Target, a retron Se72 family effector protein from Gammaproteobacteria: MDNKLNDEGVINSYDSFKGMGFIRRVKGRDVFFILGDIECDPTDIAVGLHVKFEYMQTKKGPRATKINFNC

Starting design, an 84-residue minibinder: FSAKARKLAQMLRKQISWAQAVKDFKMPSKAEGFSVVDILKGNAALLLKQIKTSKFSKAEVREGMRLHRKLMRLINEVEAQLNQ

Structure prediction before any mutation:
Amino acid sequence: MDNKLNDEGVINSYDSFKGMGFIRRVKGRDVFFILGDIECDPTDIAVGLHVKFEYMQTKKGPRATKINFNC
Amino acid sequence: FSAKARKLAQMLRKQISWAQAVKDFKMPSKAEGFSVVDILKGNAALLLKQIKTSKFSKAEVREGMRLHRKLMRLINEVEAQLNQ
Repeated sequence: MDNKLNDEGVINSYDSFKGMGFIRRVKGRDVFFILGDIECDPTDIAVGLHVKFEYMQTKKGPRATKINFNC
Repeated sequence: FSAKARKLAQMLRKQISWAQAVKDFKMPSKAEGFSVVDILKGNAALLLKQIKTSKFSKAEVREGMRLHRKLMRLINEVEAQLNQ
């Protein structure tokens, strides 16, 4: 059980070797994501991509759980 | 192979390389090691879904599945090392 937290932002960093990165928001902490959180074609991921996402708070900070862009 | 199939194979090979490096080099702690395993498992699951849901040829699916099996084998080996 948790409240759905939704936001949007821009992929600010993406490590293509490890398949992870961070989403920058206008307001709030950067949101950690992994390639596995993507609900669209992951081959389109790039720094600068505008995304909408669900996230949850974790001990290490906010973590994306579903990421969507132009799909 | 199609461009999309080649890109997905490349993504799988990068995950394989990362998993192999983790297996070959000791993580600073068990907690960090398990965090990496969780990331690798999540990424592997997405890439498997893409192999199965993309309109790939049979040859492209076969190659993708071969890479996915290799990745899962490495992930399992890393996890086993962490549980020792």

The binder initially meets the site with two helices. Helix 1 runs from the target's D41 and T43 to its S16–K18 loop, while helix 2 lies against target I34, L35, G36 and P42. Binder M11 sits among target L35, P42 and T43, and binder Q15 and N43 hydrogen-bond to the target's backbone. Below, residues belong to the binder unless marked as the target's. Every structure and binding outcome here is computed, and none has been measured.

## Step 1: Positions 34 and 50

F34D changes a loop residue with no steady target contact, and Q50S shortens a helix 2 residue resting on target P42. The resulting binder is predicted to be tighter than the starting design, and both changes are kept. D34 makes no steady contact either, while S50 still meets the proline. A small side chain may fit better there, though this step cannot separate the two changes.

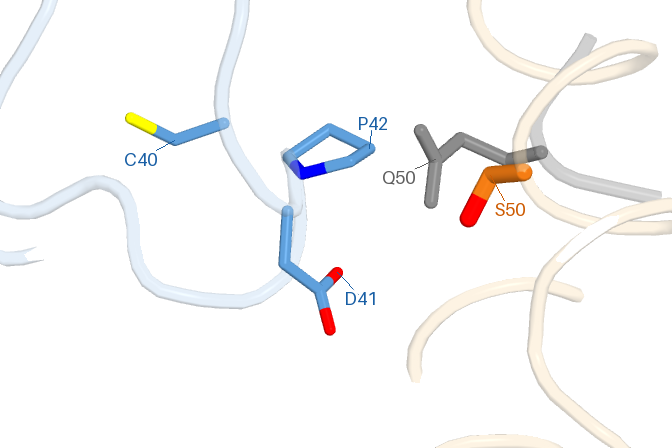
Q50S beside target C40, D41 and P42, with the old side chain gray, the new one orange and target residues blue. Here and below, any dashes link polar atoms that lie close in one sampled model; the text goes by what most predictions agree on, which may be fewer bonds.

## Step 2: Positions 4 and 7

K4Q and K7H replace two helix 1 lysines that lie against target T43; K4 also forms a salt bridge with target D41. This mutant is expected to bind far less avidly than the best design so far. It has no reliable modelled pose, so lost positive charge near the aspartate is only a possible explanation.

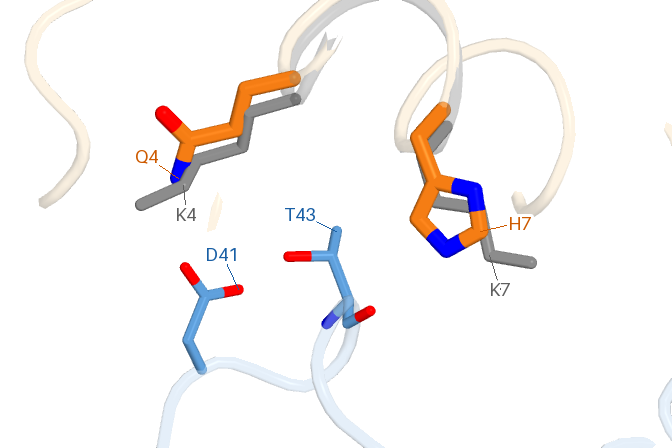
K4Q and K7H, laid onto the earlier pose, with target D41 and T43.

## Step 3: Positions 14 and 34

K14D reverses the charge of a helix 1 residue that hydrogen-bonds to target S16 and touches target F17, and D34F restores the noncontacting loop phenylalanine. From what the model says, the pair likely has little effect on binding, and it is not kept. D14 retains only the F17 contact, while K7 gains a hydrogen bond to the backbone of target T43, perhaps compensating.

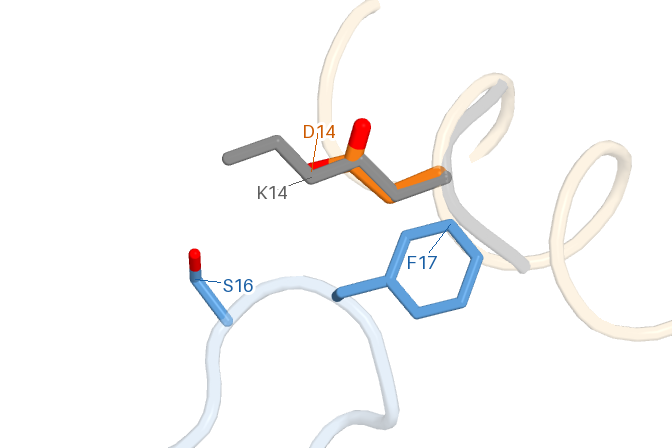
K14D beside target S16 and F17.

## Step 4: Positions 17, 50 and 68

S17E and S50A alter serines touching target F17 and P42, respectively; H68Y changes a helix 3 residue without steady contact. The variant is predicted to bind on par with the best design so far, which stays in place. Both contacts persist, and Y68 adds none. Position 50 apparently does not need its hydroxyl.

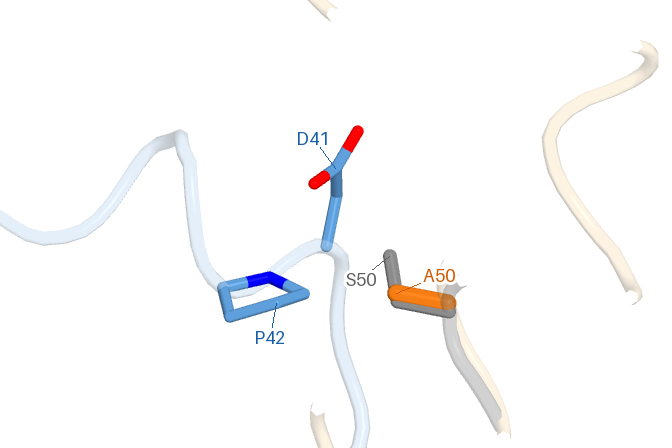
S50A beside target D41 and P42.

## Step 5: Positions 7, 14 and 47

K7S shortens the lysine on target T43, K14R replaces the one at target S16 and F17, and L47V trims a helix 2 leucine on target L35. Once these are introduced, the binder is predicted to become much weaker. S7 still touches T43, but R14 lacks the hydrogen bond, V47 only grazes L35, and M11 loses L35 too. Poorer burial of that hydrophobic side chain is a plausible cause.

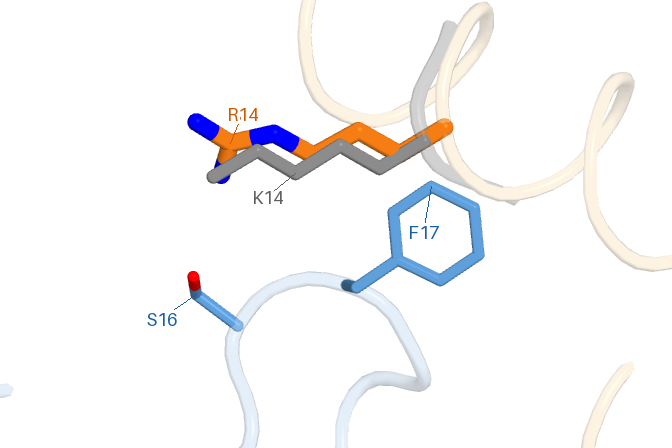
K14R beside target S16 and F17.

## Step 6: Positions 4, 17 and 43

K4M removes the charge paired with target D41, and S17N enlarges the serine on target F17. N43Q lengthens a helix 2 residue that hydrogen-bonds to the backbone of target K18, G19, L35 and G36. The resulting binder is computed to be far looser than the best design so far. No dependable pose emerges. An extra methylene could misplace the amide in this network, but the other changes may contribute.

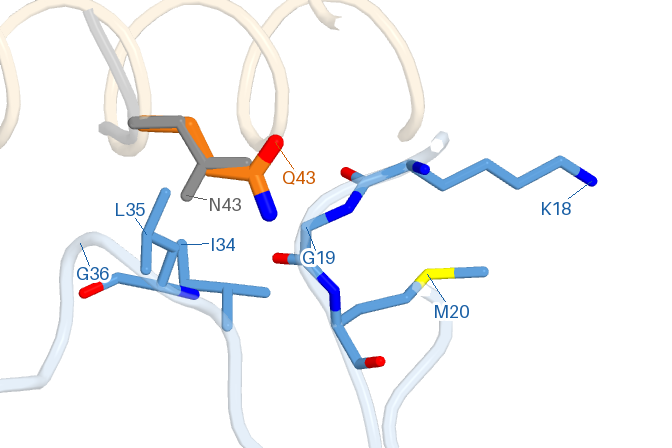
N43Q, laid onto the earlier pose, among target K18, G19, L35 and G36.

## Step 7: Position 14

K14E alone replaces the lysine at target S16 and F17. The mutant is expected to bind much as the best design so far does, and is set aside. E14 hydrogen-bonds to S16 but leaves F17, while W18 and I39 reach target M20. A serine hydroxyl can partner either charge, which may explain the tolerance.

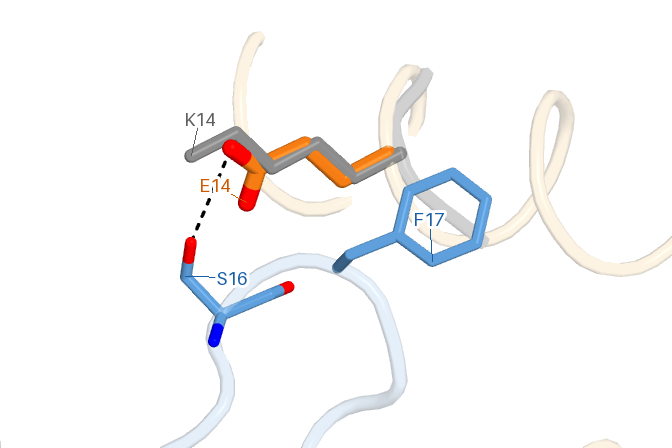
K14E beside target S16 and F17.

## Step 8: Position 50

S50Q returns glutamine to the position resting on target P42. According to the model, it likely diminishes binding sharply. The pose shifts, Q50 has no steady contact, L8 leaves target T43 and L47 leaves target L35. With alanine also tolerated here, small size seems to matter, pointing to Q50S as the useful change in step 1.

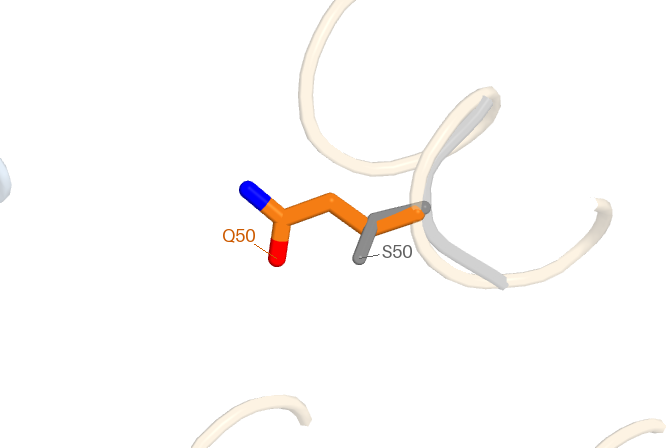
S50Q, with the old binder laid onto the new pose and no target residue close enough to draw.

## Step 9: Positions 14, 34 and 46

K14D again replaces the lysine at target S16 and F17, D34Y changes the noncontacting loop residue, and L46V shortens a helix 2 leucine on target L35, G36 and P42. The variant is predicted to show stronger binding than the best design so far, and all three changes carry forward.

D14 touches S16 and F17, Y34 has no steady contact, and V46 keeps L35 and G36. K7 bonds to the backbone of target T43, and W18 and I39 reach target M20, although L47 leaves L35. The smaller valine may let the helices settle differently, but its contribution is not isolated.

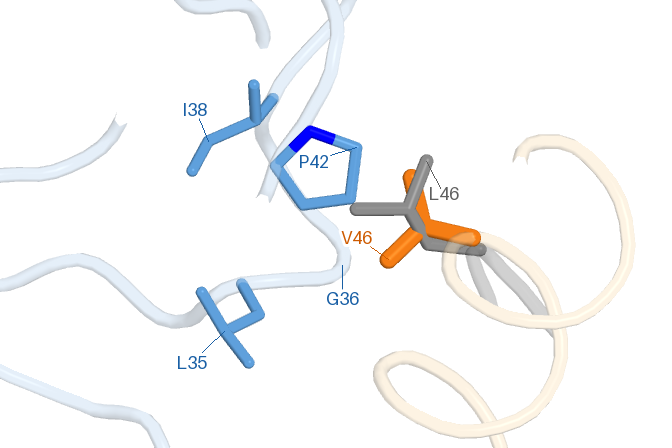
L46V beside target L35, G36, I38 and P42.

## Step 10: Position 29

S29D adds negative charge at a loop position with no steady target contact. Once it is introduced, the binder is expected to become tighter, and this is now the best design so far. D29 itself makes no steady contact, yet its neighbors engage: M27 meets target F17, A31 target M20 and E32 target F22, while W18 and I39 release M20. The aspartate probably acts indirectly, favoring a loop shape that covers this hydrophobic patch.

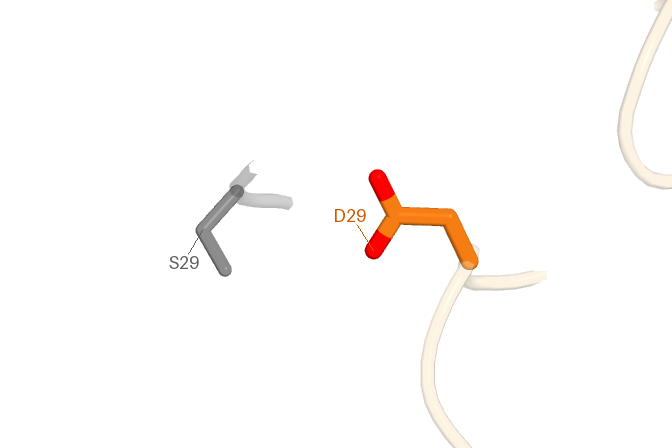
S29D, with the old binder laid onto the new pose and no target residue within drawing range.

## Step 11: Positions 7 and 32

K7S removes the lysine bonded to the backbone of target T43, and E32Y replaces a loop glutamate lying on target F22 and F32. The resulting binder is predicted to be looser than the best design so far. S7 touches T43 without the hydrogen bond. Y32 finds no steady contact, and M27, A31 and Y34 lose target F17, M20 and F32, respectively. Either the missing bond or the disturbed loop could be responsible.

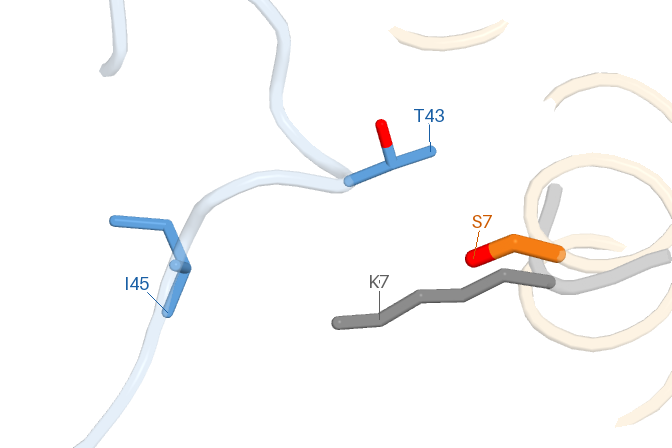
K7S beside target T43 and I45.

## Step 12: Positions 33, 39 and 49

G33S changes a loop glycine grazing target K60. In helix 2, I39V trims a residue on target I34, and K49P replaces one that just brushes target E39. The mutant is expected to bind far less avidly than the best design so far. S33 meets K60 and V39 touches both I34 and target M20, but P49 has no steady contact, and M27, A31 and E32 lose target F17, M20 and F22. Proline may distort the helix, and replacing glycine may restrict the loop.

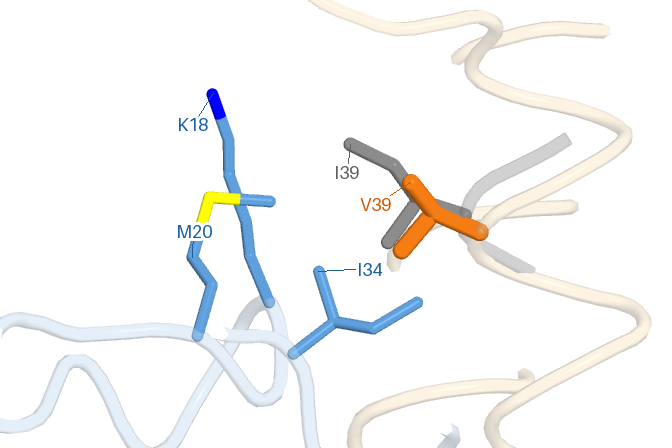
I39V beside target K18, M20 and I34.

## Step 13: Position 4

K4Q, now alone, neutralizes the lysine that pairs with target D41 and touches target T43. From what the model says, it likely leaves binding about the same, and it is not adopted. Q4 hydrogen-bonds to D41 and retains T43, so a neutral donor seems sufficient. This casts suspicion on K7H in step 2, although the surrounding design has since changed.

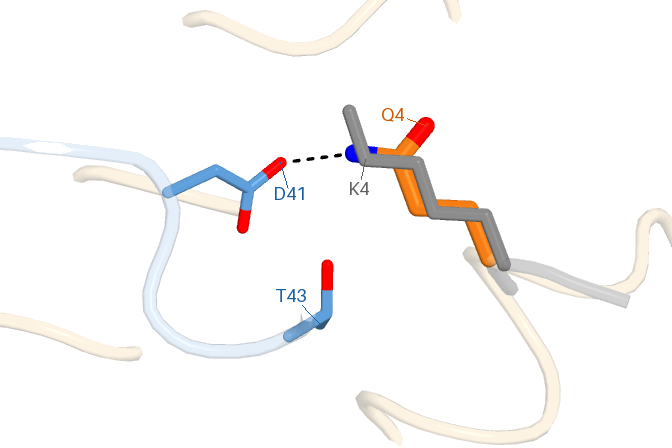
K4Q beside target D41 and T43.

## Step 14: Positions 33 and 34

G33W replaces the glycine near target K60, and Y34W enlarges a tyrosine now resting on target F32, K60 and R63. The variant is predicted to show much weaker binding than the best design so far. Neither tryptophan makes steady contact, and M27, A31 and E32 again lose their hold on the hydrophobic patch. Two large rings probably do not fit the engaged loop.

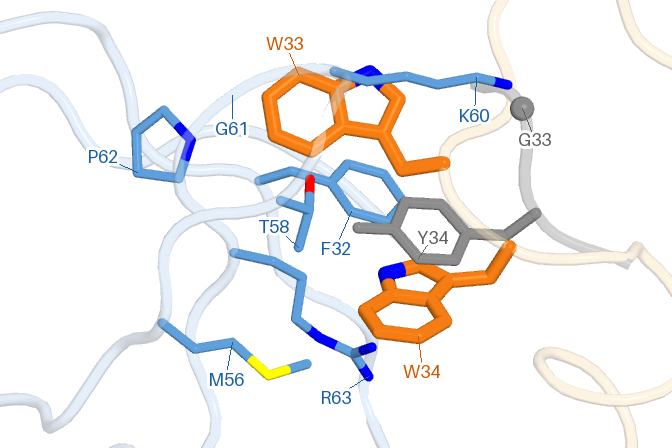
G33W and Y34W near target F32, T58, K60 and R63.

## Step 15: Positions 3, 24 and 32

A3R and D24N alter helix 1 residues without steady contacts, while E32G removes the side chain on target F22 and F32. With these introduced, the binder is predicted to become neither tighter nor weaker, and none is retained. R3 and N24 add no steady contacts, and G32 only skims target M20 and K60. The glutamate's own packing therefore appears dispensable.

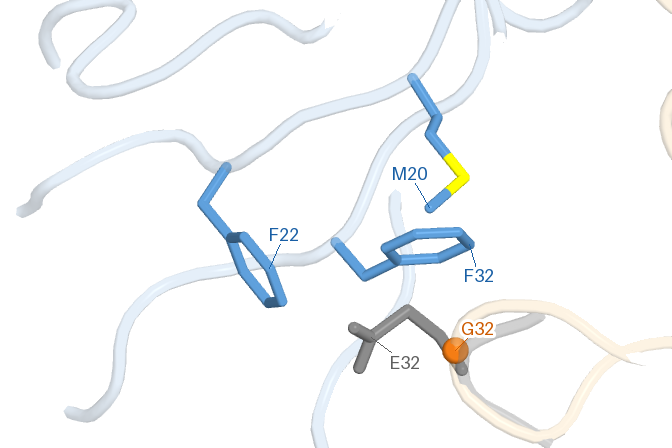
E32G near target M20, F22 and F32.

## Step 16: Position 34

Y34F removes the hydroxyl from the ring on target F32, K60 and R63. The resulting binder is modelled as about as tight as the best design so far, so tyrosine stays. F34 keeps F32 and K60 but loses R63, suggesting that the hydroxyl adds little.

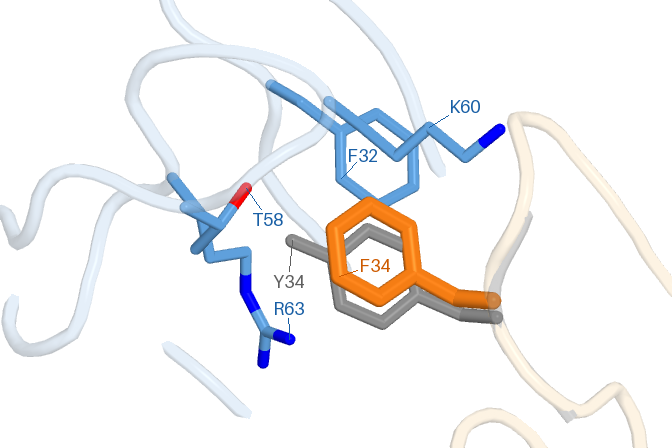
Y34F beside target F32, T58, K60 and R63.

## Step 17: Positions 14, 43 and 47

D14N neutralizes the residue on target F17, N43G removes the amide bonded to the target's backbone, and L47F enlarges a leucine now touching target P42. The mutant is expected to bind less avidly than the best design so far. N14 gains a bond to the backbone of target S16, and F47 adds target L35. However, G43 makes none of the asparagine's hydrogen bonds, and Q15 loses its bond to F17. The lost network likely outweighs the gains.

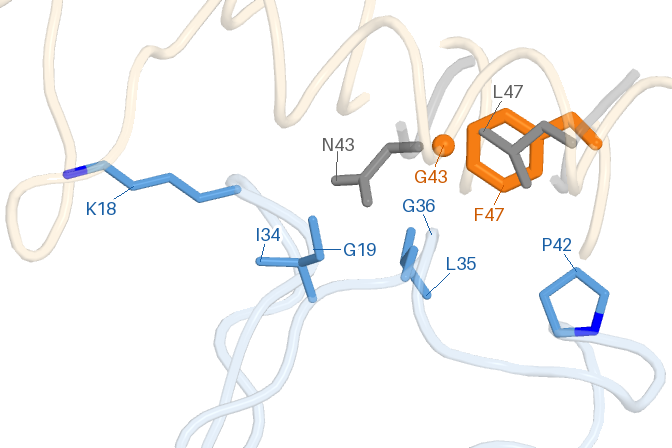
N43G and L47F near target K18, G19, L35, G36 and P42.

## Step 18: Position 32

E32W alone replaces the glutamate on target F22 and F32. The model indicates that it likely diminishes binding. W32 makes no steady contact, and M27, A31 and Y34 lose the same partners as in step 11, while W18 and I39 return to target M20. Since glycine is tolerated, aromatic bulk here seems to dislodge the loop.

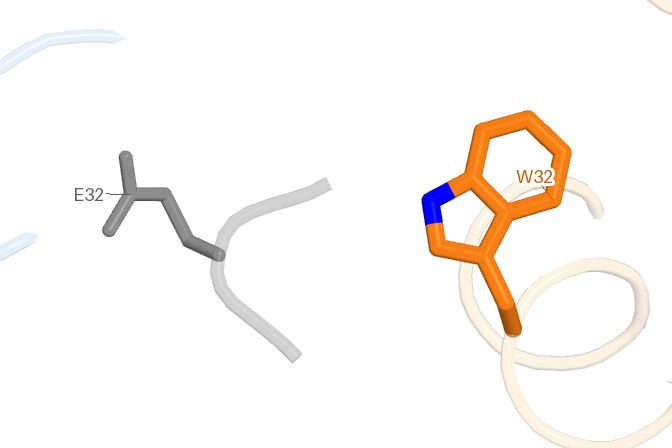
E32W, with the old binder laid onto the new pose and no target residue near enough to draw.

## What the target asks of a binder

The best design overall comes from step 10 and carries K14D, S29D, F34Y, L46V and Q50S. It has a confidently modelled interface and is predicted to bind far better than the starting design.

Final sequence: FSAKARKLAQMLRDQISWAQAVKDFKMPDKAEGYSVVDILKGNAAVLLKSIKTSKFSKAEVREGMRLHRKLMRLINEVEAQLNQ

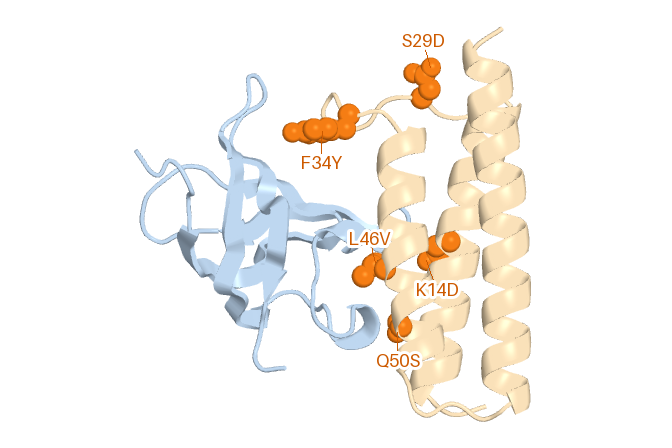
The final complex, with the target pale blue, the binder pale orange and side chains that differ from the start as orange spheres.

The predictions favor hydrophobic cover for target L35 and P42, supplied by M11, V46 and L47, with a small serine or alanine at position 50. Polar side chains anchor this packing to the target's backbone: N43 at target K18, G19, L35 and G36, Q15 at target F17 and K18, and K7 at target T43. Every variant replacing N43 or K7 fares worse, though always alongside other changes. M11, Q15 and W18, which rests on target F17 and K18, are never varied. Position 4 accepts lysine or glutamine opposite target D41, and position 14 tolerates either charge.

The predictions also favor aspartate at 29, with the loop laying M27 and A31 on target F17 and M20, and tyrosine or phenylalanine at 34 against target F32 and K60. They disfavor glutamine at 50, large aromatics at 32 and paired tryptophans at 33 and 34. Keeping G33 and avoiding proline in helix 2 are sensible precautions, though neither is tested alone.